# Side-chain replacements in a nanobody against an SmpA / OmlA family protein

The target was an SmpA / OmlA family protein from the Bacteroidota/Chlorobiota group.

Target sequence: MRMFLWILGVMLLSACQKTEVKLANFDKNLWQSDSKGCKNTRLQMLISLEKQKEKLLGLSQEKVTEILGKPDRQDLQKRNAKRFVYYVSEGLQCGKGTNEGIALILQFGALNYVSEIYRNRYE

Starting nanobody sequence: QVQLQESGGGLVAAGGSLRLSCAASGNTSGILLTGWYRQAPGKERELVASITSSGQPSYADSVKGRFTISRDNAKNTVYLAMASLKPEDTAVYYCAALDPRGRYSGPPGDEGFDYWGQGTQVTVSS

Predicted structure:
């Protein structure tokens, strides 16, 4: 009589506890309510978000979209690099002024993960 | 390019009031956001209030209902009216401005503002 004890299945569940990305003091609904930055609500949120920008480095486009919502613009750069553009202040995209608003820009690298986060600057 | 000068700090008893002023000079037309920070001994700087060039304010939870930020565009001055002051409000208070036209001429503060004042001391006695 052969008795086989198979200890299967326990190891598959322990891999699910990866770091969940949570931004401190970040209201996703408030951020999304100011699409294109025309209400300056995102401008009031910008500094706190930038203090935490390290939490966004290395994230996929899908994960960024879960956290920050859909970007106001996606730019395709040289060599098929992509940027997500989140306007944070009013500007030409709102029909105002002579410049586009300032924006938080998430640059994706060749592997489609966030490689850099920065603001645009005026000239 | 932009200079920020704080004033109005001092010693006040608990429950008292002070008004801080931040006068901006130079090429101020590009300032989009002005903030008040404070730094207590042994603590990191914290943003306590900010105001947009159009006058929209925002406050940290720790000061809501006690502090009021306002601006006078004709004077290029931002104010922080502080009421119901507590000993925990004792700190150096800094004015800071965000200006996307500013050339980055040195390290900004870690908080992402482009220009900073020198600070004014607020001391609340118990």
């Amino acid at each position: 009589m052969r008795m086989f004890l198979w200890i299967l299945g326990v190891m598959l569940l322990s891999a699910c506890q990866k770091t969940e990305v949570k931004l401190a003091n970040f209201d996703k609904n408030l951020w999304q309510s100011d699409s294109k930055g025309c209400k300056n609500t995102r401008l009031q949120m910008l500094i706190s978000l930038e203090k935490q920008k390290e939490k966004l480095l290395g994230l996929s486009q899908e994960k960024v979209t879960e956290i920050l919502g859909k970007p106001d613009r996606q730019d395709l750069q040289k060599r098929n690099a992509k940027r997500f553009v989140y306007y944070v202040s009013e500007g030409l995209q709102c029909g105002k002024g002579t410049n586009e608003g300032i924006a938080l820009i998430l640059q994706f690298g060749a592997l489609n993960y966030v490689s850099e986060i920065y603001r645009n600057r005026y000239e | 390019q932009v200079q920020l000068q704080e004033s109005g700090g001092g010693l006040v008893a608990a429950g008292g009031s002070l008004r801080l002023s931040c006068a901006a000079s130079g090429n101020t037309s590009g300032i989009l956001l002005t903030g008040w920070y404070r730094q207590a001994p042994g603590k990191e700087r914290e943003l306590v209030a900010s105001i947009t060039s159009s006058g929209q304010p925002s406050y940290a939870d720790s000061v809501k209902g006690r502090f009021t930020i306002s601006r006078d565009n004709a004077k290029n001055t931002v104010y922080l009216a502080m009421a119901s002051l507590k000993p925990e409000d004792t700190a150096v208070y800094y004015c800071a401005a965000l200006d996307p036209r500013g050339r980055y001429s040195g390290p900004p503060g870690d908080e992402g503002f482009d220009y900073w004042g020198q600070g004014t001391q607020v001391t609340v006695s118990s």

All structures and binding outcomes described here were computed, not measured.

## 1. Position 98

Threonine in place of the binder's Leu98 was predicted to impair binding severely. This CDR3 leucine had rested against target Arg119. The mutant could not be placed reliably on the target, so its contacts were unknown, but the shorter, more polar threonine may have been unable to support the arginine's hydrocarbon stem. Leucine stayed.

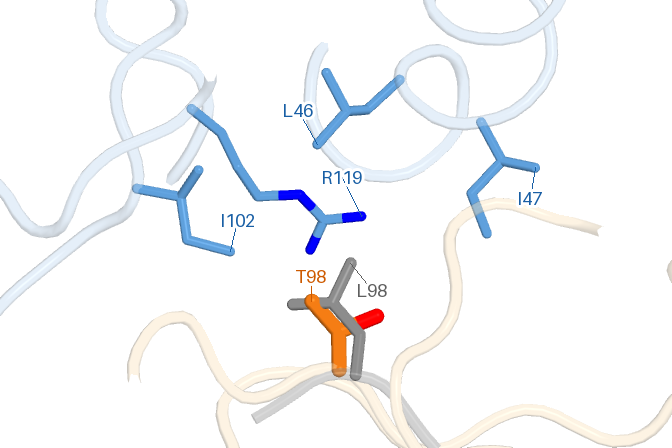
Threonine (orange) in place of Leu98 (gray), with target Leu46, Ile47, Ile102 and Arg119 in blue. In every panel, a dashed line is a polar contact in that particular model; the text counts only contacts that most of the models share.

## 2. Position 100

When arginine was introduced in place of Pro100 in CDR3, predicted binding improved. Proline had touched target Ile102 and Tyr122, whereas the longer arginine lay against target Asn99 and hydrogen-bonded to the backbone of Glu100.

Binder Arg101 lost contact with target Tyr122, but the backbones of binder Tyr104 and Gly106 gained hydrogen bonds to target Arg119 and Lys53, respectively, and binder Glu111 formed a salt bridge with target Lys51. Removing the rigid proline may have let the loop settle. This mutant became the parent sequence.

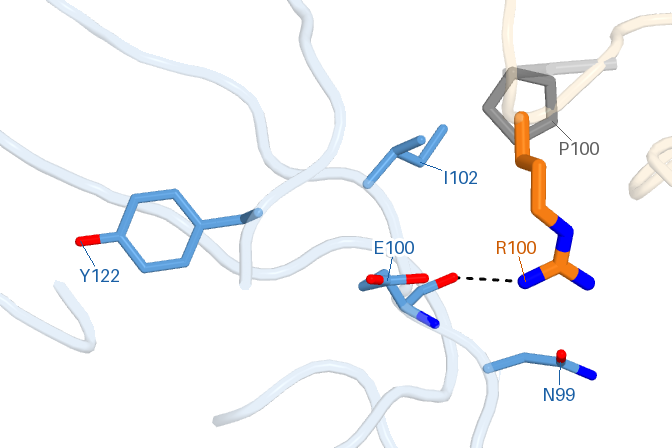
Arginine in place of Pro100, with target Asn99, Glu100, Ile102 and Tyr122.

## 3. Position 108

Relative to the parent sequence, the mutant with histidine in place of Pro108 was predicted to bind about the same. The CDR3 proline had leaned on target Glu54, while histidine found no lasting partner, suggesting that this contact contributed little. Proline was kept.

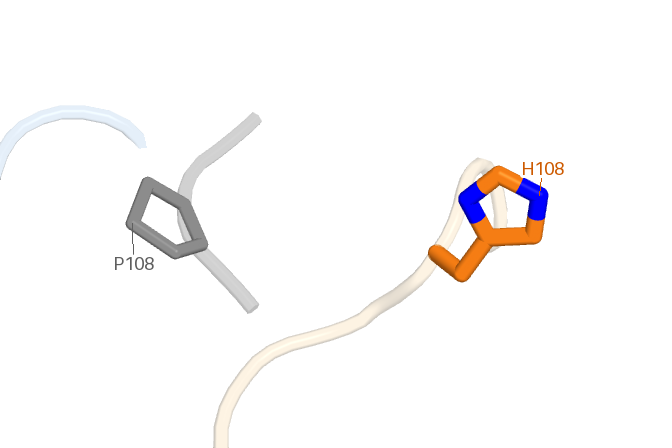
Histidine in place of Pro108, with the old binder superimposed on the new pose.

## 4. Position 32

With asparagine in place of Leu32 in CDR1, the binder was expected to bind far worse. Both side chains touched target Ile102, but a polar amide probably suited that hydrophobic partner poorly. Binder Arg100 moved from target Asn99 to Ile102, and binder Leu33 and Arg101 gained contacts with target Leu43 and Glu123, respectively, without making up the loss. Leucine remained.

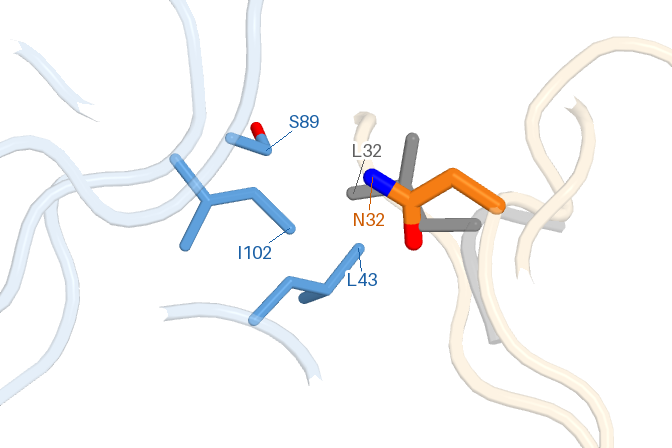
Asparagine in place of Leu32, with target Leu43, Ser89 and Ile102.

## 5. Position 33

Proline in place of Leu33 in CDR1 greatly weakened predicted binding. Leucine had only grazed target Leu43, Gln44 and Ile47, and the mutant gave no dependable pose. Such light contacts hardly explained the loss, so proline may have distorted the backbone. The replacement was dropped.

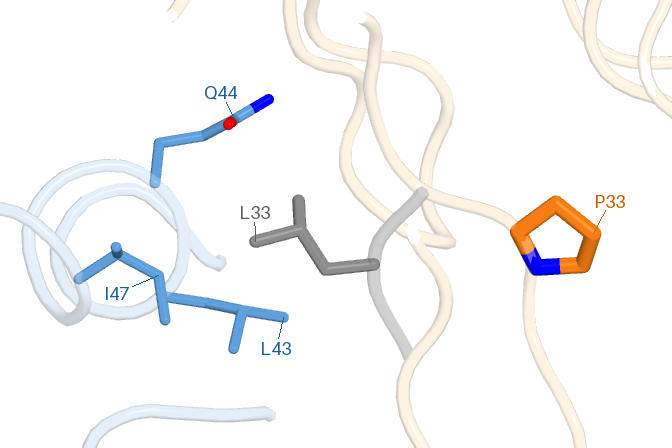
Proline in place of Leu33, overlaid on the earlier pose, with target Leu43, Gln44 and Ile47.

## 6. Position 103

When leucine was introduced in place of Arg103 in CDR3, modelled binding stayed about level. Arginine had contacted target Asn120, whereas leucine made no steady contact. Binder Tyr104 lost its backbone hydrogen bond with target Arg119, perhaps offset by a new one from the backbone of binder Ser50 to target Gln44. The parent sequence was unchanged.

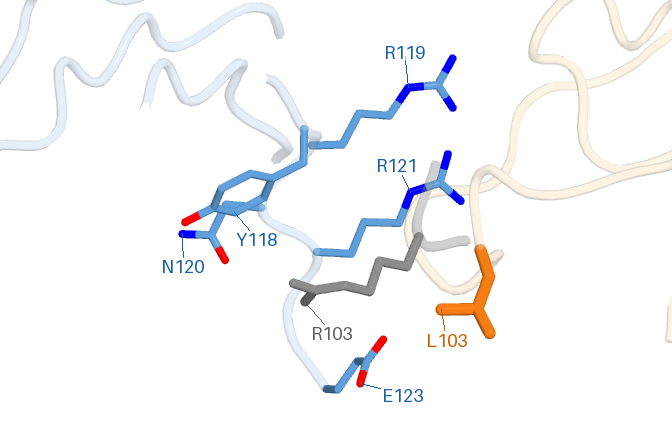
Leucine in place of Arg103, with target Tyr118, Arg119, Asn120, Arg121 and Glu123.

## 7. Position 58

Compared with the parent sequence, aspartate in place of Ser58 in CDR2 gave weaker predicted binding. Either residue lay against target Gln44, a neutral partner that could not cancel the added charge. The salt bridge from binder Glu111 to target Lys51 also disappeared, which may have contributed. Serine was retained.

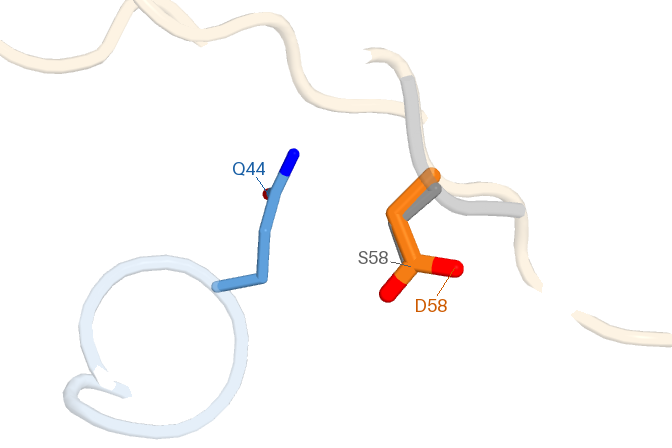
Aspartate in place of Ser58, with target Gln44.

## 8. Position 111

With aspartate in place of Glu111 in CDR3, the binder was predicted to bind better. Both acids formed a salt bridge with target Lys51, but aspartate is one carbon shorter and may have drawn the loop closer. Binder Arg103 gained a salt bridge with target Glu116 and a backbone hydrogen bond to Asn120, while binder Ser105 hydrogen-bonded to target Lys53. The new parent sequence carried both Arg100 and Asp111.

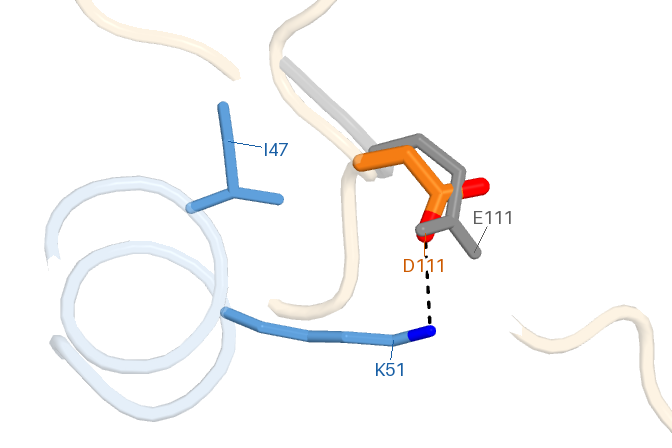
Aspartate in place of Glu111, with target Ile47 and Lys51.

## 9. Position 103

Proline in place of the binder's Arg103 sharply impaired computed binding. Arginine had by now engaged target Glu116, Tyr118 and Asn120, whereas proline merely brushed Arg121. Binder Tyr104 lost its packing and backbone bond with target Arg119, and binder Thr52 left target Leu43. Since leucine had been tolerated in an earlier parent sequence, proline's backbone constraint probably added to the cost of losing arginine. Arginine stayed.

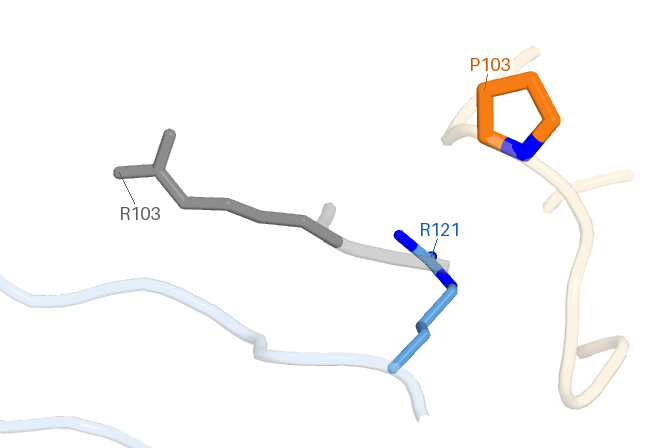
Proline in place of Arg103, with target Arg121 and the old binder superimposed on the new pose.

## 10. Position 110

When tryptophan was introduced in place of Asp110 in CDR3, predicted binding weakened. Both residues only skimmed target Lys51. However, binder Arg103 lost its contacts with target Glu116 and Tyr118, and binder Thr52 parted from target Leu43, suggesting that aspartate had helped to shape the loop. It was kept.

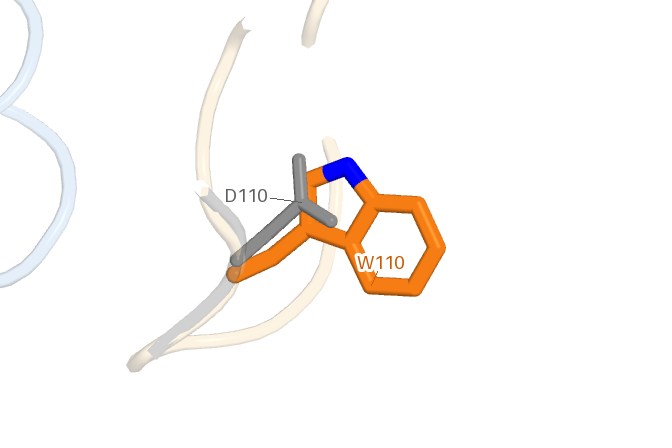
Tryptophan in place of the binder's Asp110.

## 11. Position 101

Relative to the parent sequence, glutamate in place of Arg101 in CDR3 left expected binding about the same. Arginine had sat near the like charge of target Arg119, whereas glutamate formed a salt bridge with target Arg121. Binder Asp114 also paired with target Arg119, and binder Tyr104 and Pro108 reached target Glu50 and Lys53, respectively. These gains were apparently cancelled as binder Arg103 let go of target Glu116, Tyr118 and Asn120. The replacement was not carried forward.

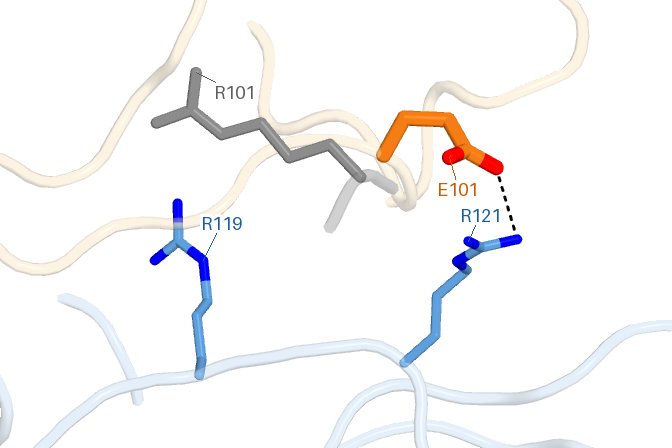
Glutamate in place of Arg101, with target Arg119 and Arg121.

## 12. Position 109

With glutamine in place of Gly109 in CDR3, the binder was predicted to bind worse. Glycine's backbone had hydrogen-bonded to that of target Lys51, which glutamine scarcely touched. Although binder Tyr104 gained contact with target Glu50, hydrogen bonds were lost from binder Arg103 to target Asn120 and from binder Ser105 to target Lys53 and Ile117. The loop probably relied on the flexibility of glycine, which stayed.

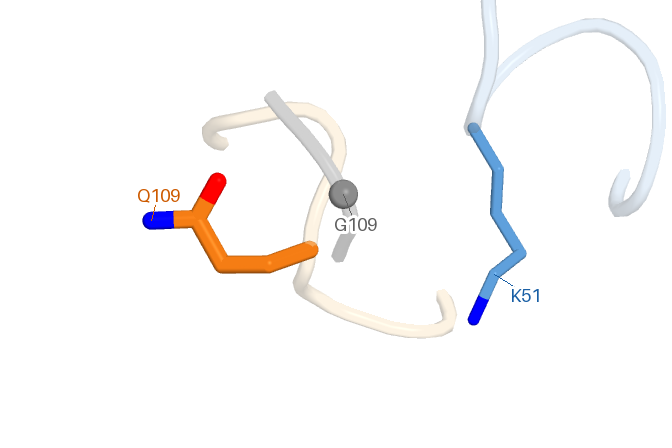
Glutamine in place of Gly109, with target Lys51.

## 13. Position 102

Isoleucine in place of the binder's Gly102 improved predicted binding. Both CDR3 residues only grazed target Arg119 and Asn120, as glycine also had Arg121, so direct contacts did not explain the gain. The branched side chain may have steadied the loop. Binder Asp114 gained a salt bridge with target Arg119, and binder Leu33 and Tyr104 settled against target Leu43 and Glu50, respectively, though binder Arg103 lost its backbone bond to target Asn120. The replacement joined the parent sequence.

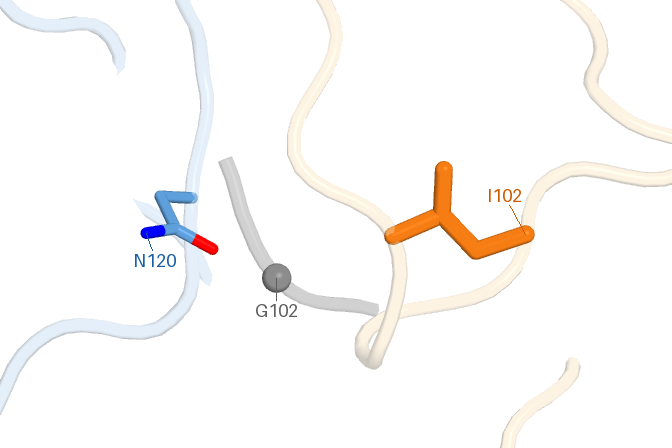
Isoleucine in place of Gly102, with target Asn120.

## 14. Position 104

When histidine was introduced in place of Tyr104 in CDR3, modelled binding weakened. Histidine preserved the packing and backbone bond with target Arg119 and added a hydrogen bond to it, but lacked tyrosine's contact with target Glu50. Binder Ser105 lost its side-chain bonds to target Lys53 and Ile117, gaining only a backbone bond to Lys53. The larger ring probably seated this stretch better, and tyrosine remained.

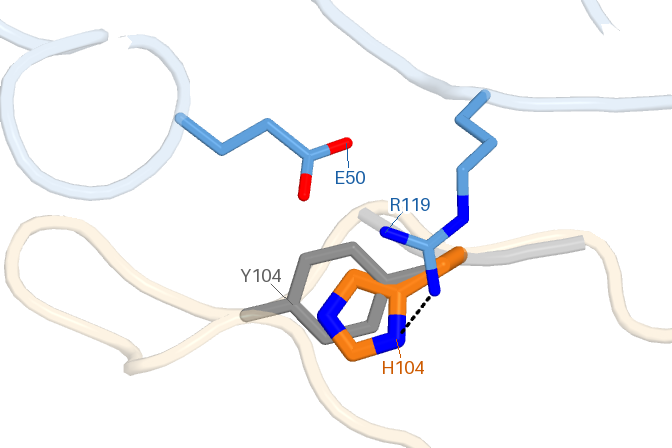
Histidine in place of Tyr104, with target Glu50 and Arg119.

## 15. Position 106

Against the parent sequence, lysine in place of Gly106 in CDR3 gave far weaker predicted binding. The backbone hydrogen bond to target Lys53 survived, but binder Ser105 lost its contacts with target Lys53 and Tyr118, and binder Leu33 left target Leu43. Bulk and positive charge beside a target lysine were plausible causes. Glycine was retained.

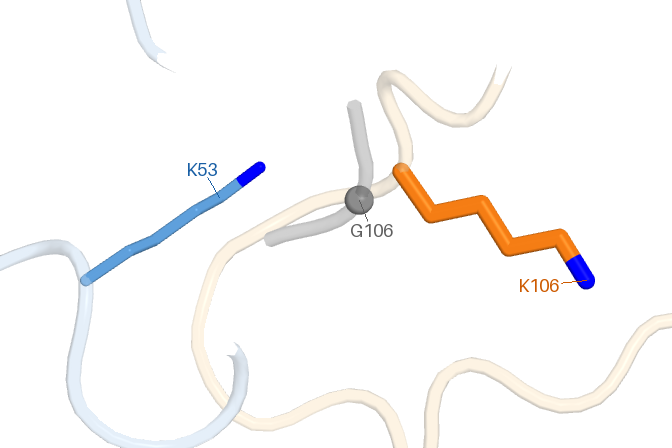
Lysine in place of Gly106, with target Lys53.

## 16. Position 110

With proline in place of Asp110, the binder was expected to bind much worse. The faint contact with target Lys51 vanished. As with tryptophan, binder Arg103 lost target Glu116 and Tyr118, and binder Thr52 lost target Leu43. Similar losses from such different replacements again pointed to a structural role for aspartate, which stayed.

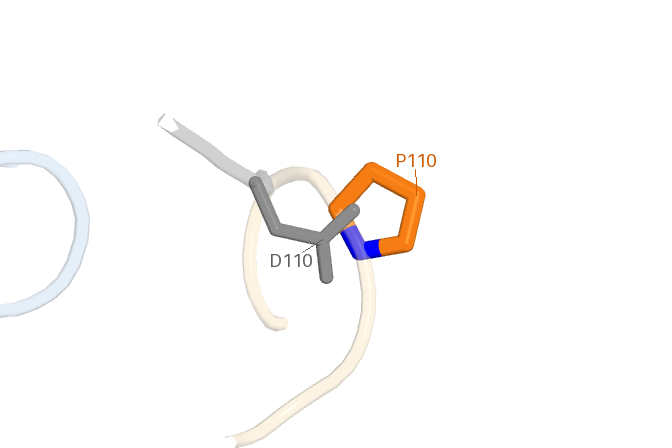
Proline in place of the binder's Asp110.

## 17. Position 112

Glutamate in place of Gly112 in CDR3 was predicted to impair binding greatly. It kept the backbone hydrogen bond to target Arg119 but pressed a negative charge against target Glu50, probably causing repulsion. In CDR2, Thr52 lost contact with target Leu43 and Gln44, and binder Ser54 lost its hydrogen bond to target Asn40. The mutant was discarded.

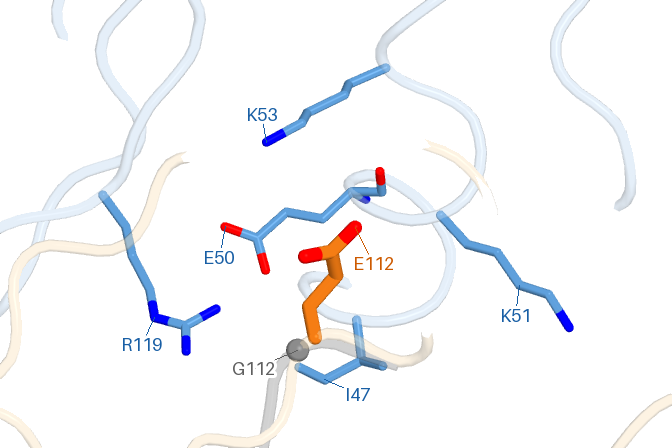
Glutamate in place of Gly112, with target Ile47, Glu50, Lys51, Lys53 and Arg119.

## 18. Position 112

When tyrosine was introduced in place of the binder's Gly112, predicted binding fell steeply. Tyrosine hydrogen-bonded to the backbone of target Leu43 and touched Leu46, Ile47, Glu50 and Arg119, but glycine's backbone bond to Arg119 was gone and the binder shifted. Despite other new contacts, binder Thr52, Ser54 and Ser58 lost their respective links to target Leu43, Asn40 and Gln44. Together with the glutamate mutant, this suggested too little room for a large side chain. Glycine was kept.

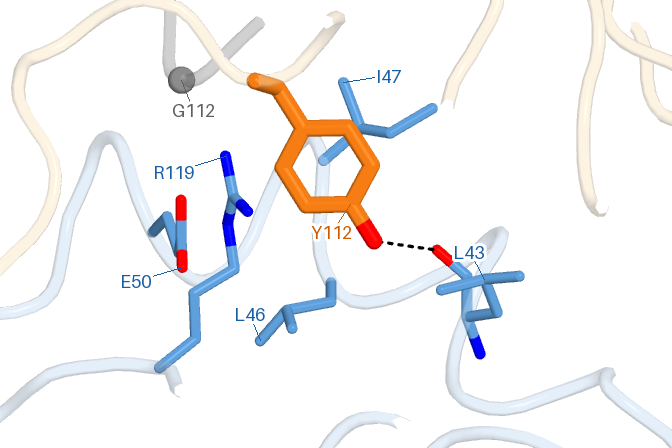
Tyrosine in place of Gly112, with target Leu43, Leu46, Ile47, Glu50 and Arg119.

## The final design

The best design carried arginine in place of Pro100, isoleucine in place of Gly102 and aspartate in place of Glu111. Its interface was modelled with confidence, and it was predicted to bind far better than the starting nanobody.

Final sequence: QVQLQESGGGLVAAGGSLRLSCAASGNTSGILLTGWYRQAPGKERELVASITSSGQPSYADSVKGRFTISRDNAKNTVYLAMASLKPEDTAVYYCAALDRRIRYSGPPGDDGFDYWGQGTQVTVSS

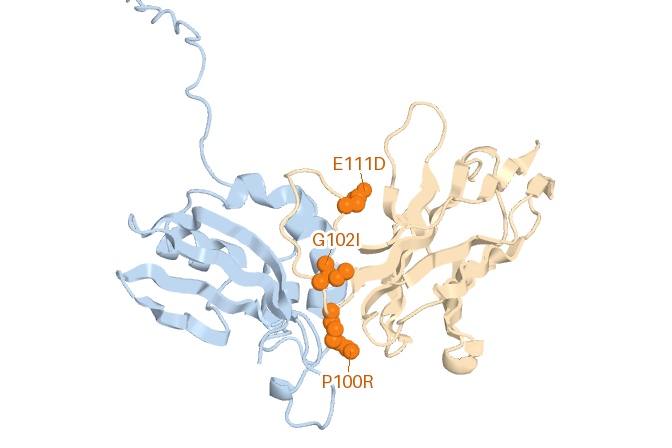
The final complex, with the target pale blue, the binder pale orange and the replaced side chains as orange spheres.

## What the predictions favored

The predictions favored a CDR3 that combined backbone hydrogen bonds with complementary charges. The backbones of binder Tyr104 and Gly112 held target Arg119, while those of binder Gly106 and Gly109 held target Lys53 and Lys51. Salt bridges joined binder Arg103, Asp111 and Asp114 to target Glu116, Lys51 and Arg119, respectively. In CDR2, polar Ser50, Thr52, Ser54, Gln56 and Ser58 gathered around target Asn40, Leu43 and Gln44.

Among the binder side chains compared, the models preferred leucine at 32 and 98, facing target Ile102 and Arg119. They also favored a long arginine at binder position 100, a branched isoleucine at 102, tyrosine's larger ring at 104 and aspartate at 110 and 111. They disfavored proline at 33, 103 and 110, an acid at 58, and large side chains in place of the glycines at 106, 109 and 112, even where these added contacts with the target.